Client: The target is ferrous iron transport protein A from Eubacteriales, with this sequence: MKENLHATKKANALCDLKKGQFGCVNGLDSSEGMNRRLQDIGLIEGTTVECVQLSPGGELAAYLVRGAVMALRTEDAAKVYINKM

The starting nanobody, numbered sequentially along the chain, is: QVQLVESGGGSVQAGGSLRLSCAASGSTSSVYAYGWFRQAPGKEREGVAALIIAIDYTYYADSVKGRFTVSLDNAKNTVYLQMNSLKPEDTALYYCAAARDSMLIIRSPSSYDYWGQGTQVTVSA

Consultant: Every structure and every statement about binding here comes from computation, not from measurement.

Client: What does I55P do in the nanobody's CDR2?

Consultant: It is predicted to leave binding about the same. Isoleucine lies against the target's Q53, L54, S55 and A62. Proline keeps Q53 through S55 and trades A62 for L60 and A61, while the binder's D56 gains a backbone hydrogen bond to target Q53. These changes may offset one another. The starting design remains the incumbent.

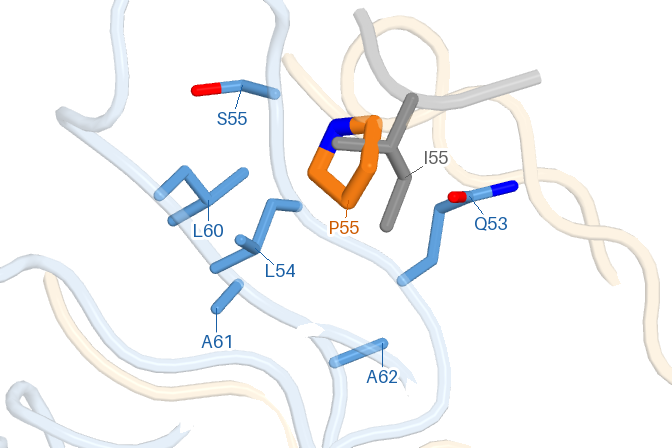
I55P beside target Q53, L54, S55 and L60 through A62, with the old side chain gray, the new one orange and the target's residues blue. In every panel, a dashed line is a polar contact in that particular model; the text goes by what most predictions agree on, which may be fewer bonds.

Client: What about D56E/Y57H, in the same loop?

Consultant: The pair is predicted to weaken binding greatly, and is dropped. Beforehand, D56 grazes target Q53, and Y57 rests on target V52 and V69. The variant has no reliable pose, so I can neither describe its contacts nor apportion the loss between the mutations.

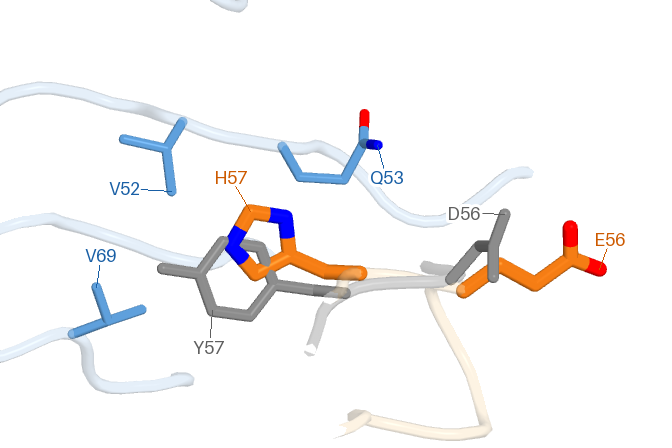
D56E/Y57H with target V52, Q53 and V69.

Client: And R107S, in CDR3?

Consultant: The prediction is essentially level, so the incumbent stays. Arginine only brushes target G67 and A68, and serine makes no lasting contact, although the binder's I55 picks up target L60. The long, charged side chain seems dispensable.

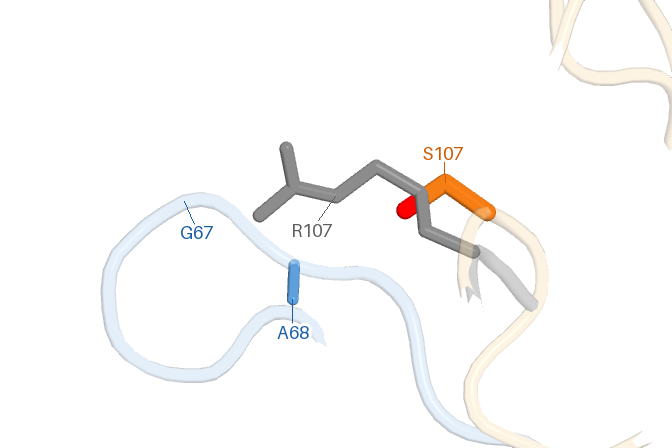
R107S near target G67 and A68.

Client: How does R100T, earlier in CDR3, fare?

Consultant: It is predicted to boost binding, and becomes the incumbent. Neither arginine nor threonine touches the target consistently, and the binder's Y32 loses its packing on target L60, so contacts do not explain the gain. Removing a positive charge or altering the loop's preferred shape might, but that is conjecture.

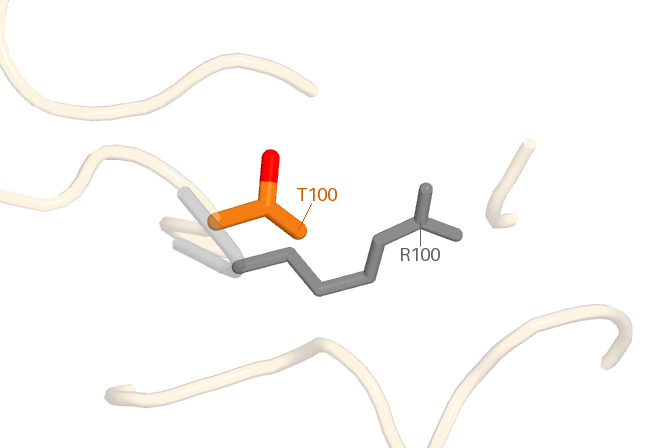
R100T, with no target residue close enough to be drawn.

Client: Suppose the next step is Y32W/R107V, spanning CDR1 and CDR3.

Consultant: That comes out behind in the prediction. Tryptophan presses on target L60 and R73, which tyrosine only skims, while valine loses arginine's faint contact with target G67. Either mutation could be responsible, but the added contact does not make a better design, and neither is kept.

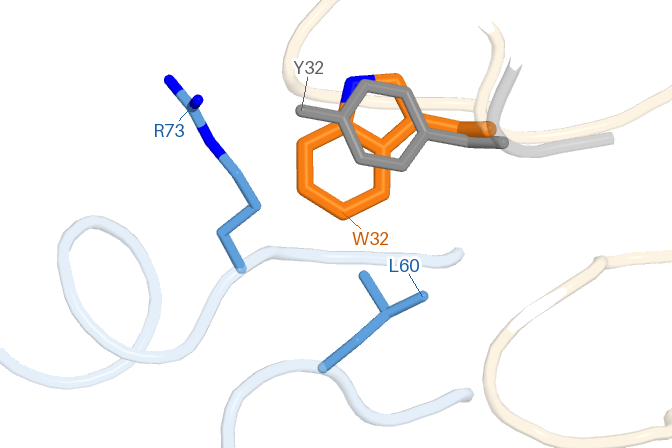
Y32W beside target L60 and R73.

Client: What happens with Y57M in CDR2?

Consultant: It is predicted to diminish binding. Tyrosine covers target V52, Q53 and V69. Methionine settles on target A62 instead, and the binder's I55 loses its own contact there. A flat ring probably spans the valines better than a flexible chain can, so Y57 stays.

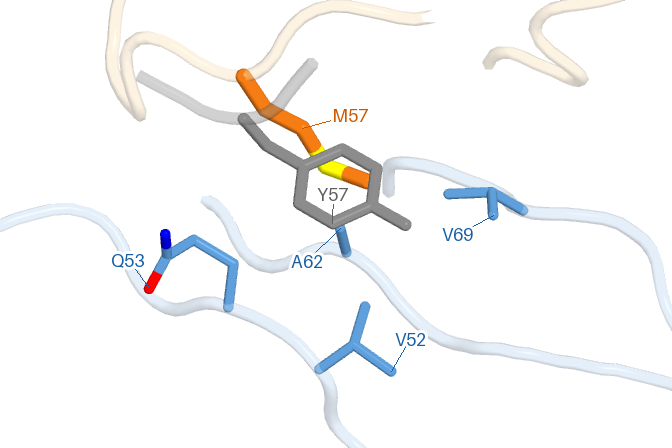
Y57M among target V52, Q53, A62 and V69.

Client: And M103I, in the middle of CDR3?

Consultant: This step also falls behind in the prediction. Methionine reaches target M34, R37 and L38 on a helix and L72 on a strand. Isoleucine holds only M34 and L38, and the return of the binder's Y32 to target L60 does not compensate. Isoleucine is hydrophobic too, but shorter and branched, so the site appears to need reach. M103 is retained.

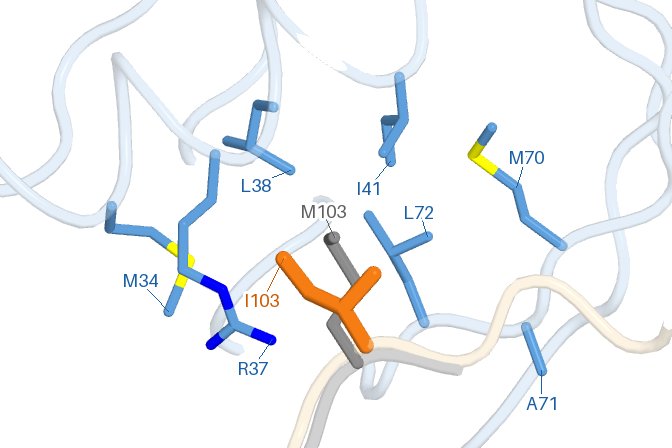
M103I with target M34, R37, L38, I41 and M70 through L72.

Client: What does I55V do in CDR2?

Consultant: It is predicted to strengthen binding. Valine keeps isoleucine's contacts with target Q53, L54, S55 and L60, and exchanges A62 for A61. Elsewhere, the binder's I52 now meets target A71, and its M103 reaches target D76. The smaller side chain may let the loops seat a little differently. The incumbent is now R100T/I55V.

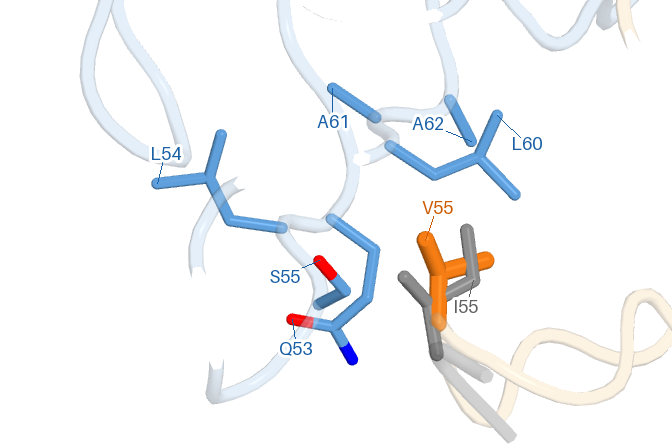
I55V against target Q53, L54, S55 and L60 through A62.

Client: Does the same shortening suit CDR3, with I106V?

Consultant: No, it is predicted to weaken binding, so I106 stays. Both residues lie against target V69 and form a backbone-to-backbone hydrogen bond with it. The unchanged contacts do not explain the loss, though isoleucine's extra carbon may bury more hydrophobic surface.

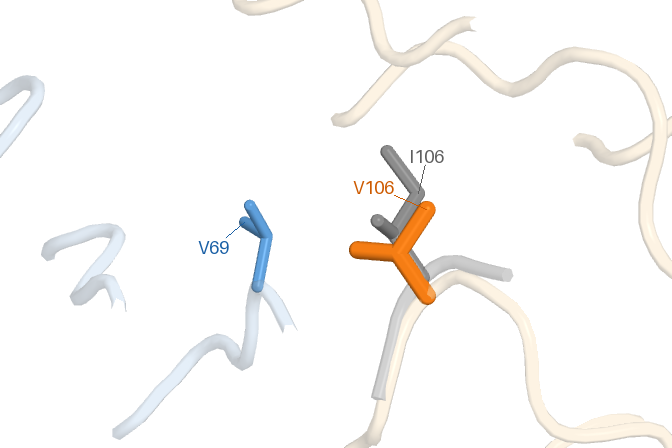
I106V next to target V69.

Client: What about V55P on this incumbent?

Consultant: It comes out far behind in the prediction and is discarded. Proline touches the same target residues as valine, and the binder's D56 gains its backbone hydrogen bond to target Q53. However, binder I52 loses target A71, and binder M103 loses target I41 and D76. A rigid proline may shift how the other residues sit. Since it was neutral against the starting isoleucine, its cost seems to depend on the surrounding design and the residue it replaces.

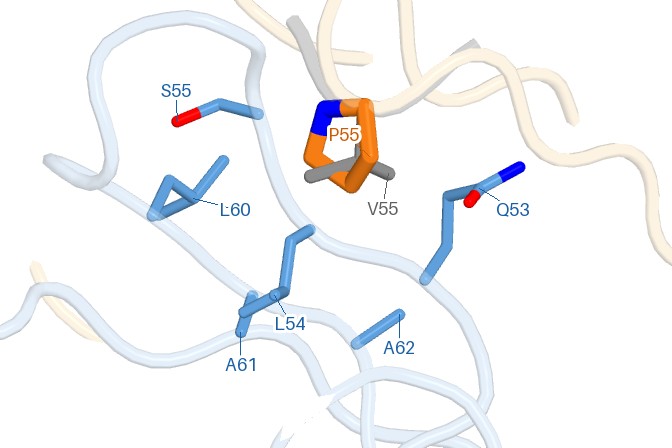
V55P with target Q53, L54, S55 and L60 through A62.

Client: How does M103D in CDR3 turn out?

Consultant: It is predicted to diminish binding sharply. Methionine nestles among target M34, R37, L38, I41, L72 and D76, whereas aspartate merely grazes R37 and A71. The salt bridge from the binder's D101 to target R37 also disappears. A short, charged group is probably costly to bury in this largely hydrophobic pocket, even with an arginine nearby. Methionine stays.

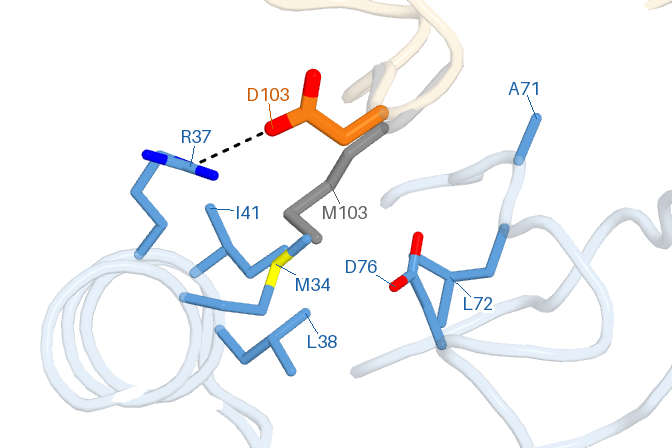
M103D amid target M34, R37, L38, I41, A71, L72 and D76.

Client: And Y57H by itself?

Consultant: The prediction puts it far behind the incumbent. Tyrosine sits against target V52 and V69, while histidine only brushes them and Q53. The binder's A54 gains target L60, but its M103 loses target D76. The smaller, more polar ring seems a poor cover for the valines. It may also have contributed to the D56E/Y57H result, and it is not kept.

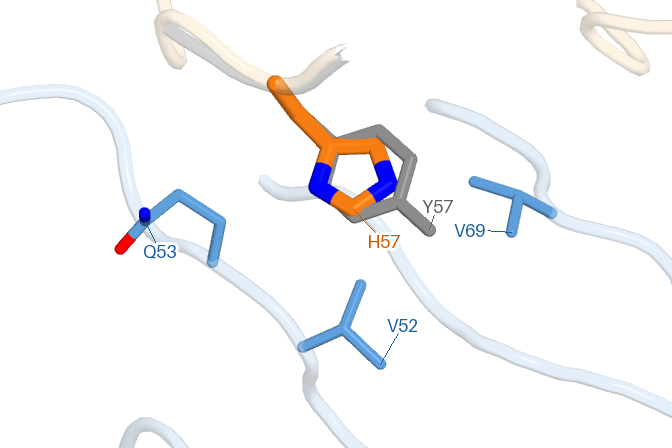
Y57H near target V52, Q53 and V69.

Client: What comes of V55I/L104F, in CDR2 and CDR3?

Consultant: Together they are predicted to boost binding, and both are carried forward. Isoleucine keeps valine's contacts and adds target A62. Phenylalanine, like leucine, rests on target A71 and hydrogen-bonds to it through the backbone. Binder D56 gains the backbone bond to target Q53, while binder I52 loses A71.

Restoring I55 makes the new incumbent R100T/L104F. It outranks a design that already beat R100T alone, which points to phenylalanine as useful, perhaps because its ring covers more surface around the small alanine. The reversion's own effect remains unclear.

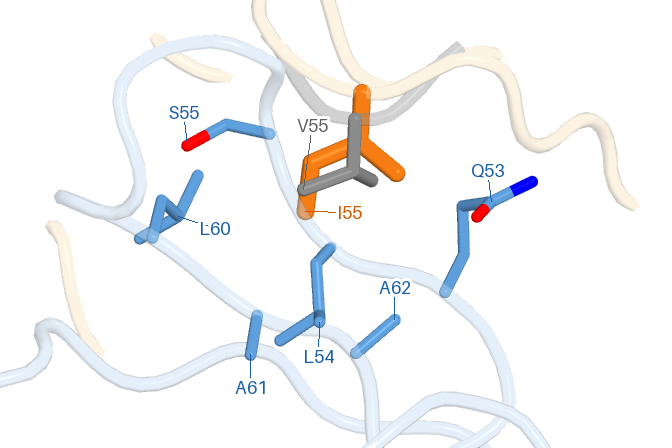
V55I beside target Q53, L54, S55 and L60 through A62.

Client: What about I52L/Y57F, both in CDR2?

Consultant: This pair is predicted to weaken binding substantially, and is set aside. Isoleucine lightly touches target L60, A62 and A71, and leucine keeps only the faint alanine contacts. Phenylalanine lies on target V52, Q53 and V69, just as tyrosine does. Such small differences hardly explain the drop, which could come from the missing hydroxyl, the altered branching at 52, or both.

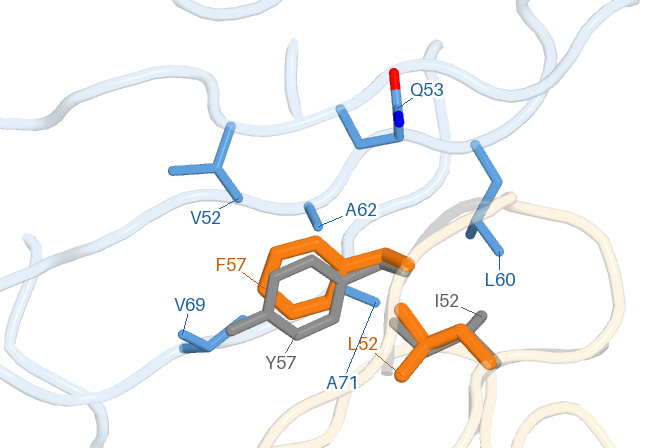
I52L/Y57F with target V52, Q53, L60, A62, V69 and A71.

Client: How does I106R in CDR3 do?

Consultant: It lands far behind in the prediction, so isoleucine remains. I106 pairs its backbone with target V69 and leans its side chain on that residue. With arginine, no dependable pose emerges. A long, charged side chain plausibly disrupts this hydrophobic contact along the target's strand.

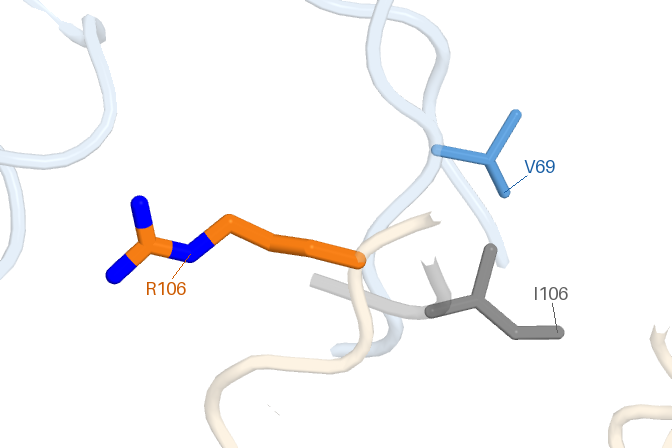
I106R beside target V69.

Client: And S102L, in the same loop?

Consultant: It is predicted to diminish binding severely, and the incumbent holds. Serine sits against target R73 and hydrogen-bonds to it, while the leucine variant cannot be placed with confidence. Leucine has no hydroxyl for that bond and may be too bulky for the space.

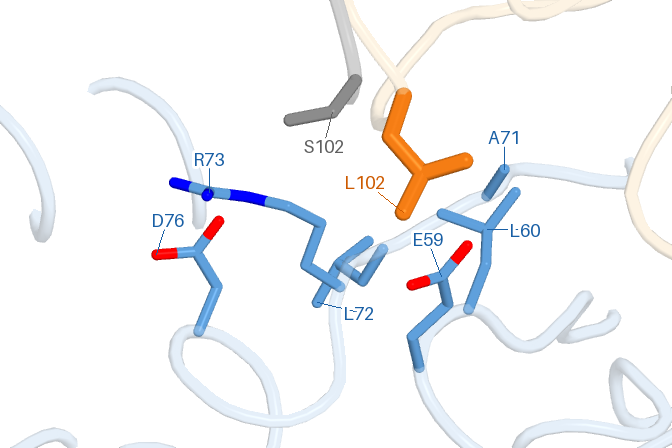
S102L laid onto the earlier design's pose, with target E59, L60, A71, L72, R73 and D76.

Client: What does R107S do on the present incumbent?

Consultant: Here it comes out ahead in the prediction and is kept. Arginine lies against target A68, which serine hardly touches, so the gain is not explained by added contact. The same mutation was neutral in the starting design, which suggests that its value depends on the rest of CDR3.

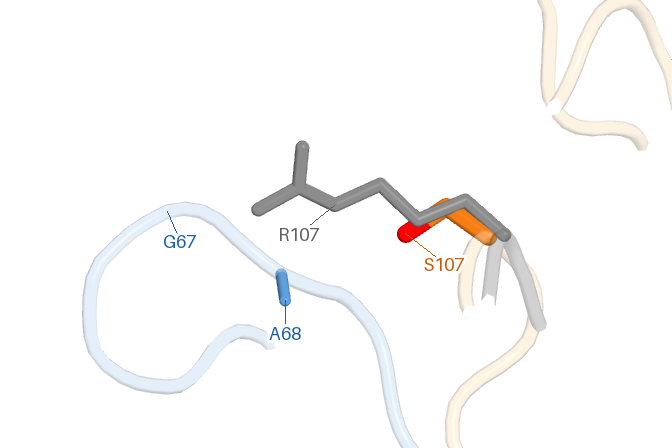
R107S next to target G67 and A68.

Client: Which design is best overall?

Consultant: R100T/L104F/R107S, which has a confidently modelled interface and is predicted to bind far more strongly than the start. Its sequence is: QVQLVESGGGSVQAGGSLRLSCAASGSTSSVYAYGWFRQAPGKEREGVAALIIAIDYTYYADSVKGRFTVSLDNAKNTVYLQMNSLKPEDTALYYCAAATDSMFIISSPSSYDYWGQGTQVTVSA

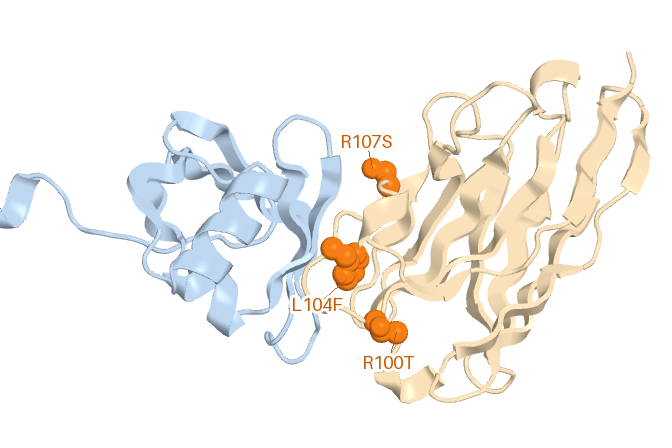
The whole final complex, with the target pale blue, the binder pale orange and the side chains that differ from the start as orange spheres.

Client: So what does this target want from a binder?

Consultant: The predictions favor a hydrophobic stretch of CDR3 running along the target's strand, held by backbone hydrogen bonds from binder 104 to target A71 and from binder 106 to target V69. Phenylalanine is preferred at 104 and isoleucine at 106. Position 103 wants methionine's long, flexible side chain to reach target M34, R37, L38 and I41, and the binder's I105, never varied, also covers I41. Beside these, binder D101 forms a salt bridge with target R37, and a small serine at 102 fits against target R73.

In CDR2, the predictions favor isoleucine or valine at 55, against target Q53 through S55 and L60, and tyrosine at 57, over target V52 and V69. The binder's D56 adds a backbone hydrogen bond to target Q53. At binder 100 and 107, which make little or no contact, small polar residues come out ahead of arginine, at 107 only in the later design.

They argue against charge or shorter side chains at 103 and 106, leucine at 102, methionine or histidine at 57, and proline in place of valine at 55.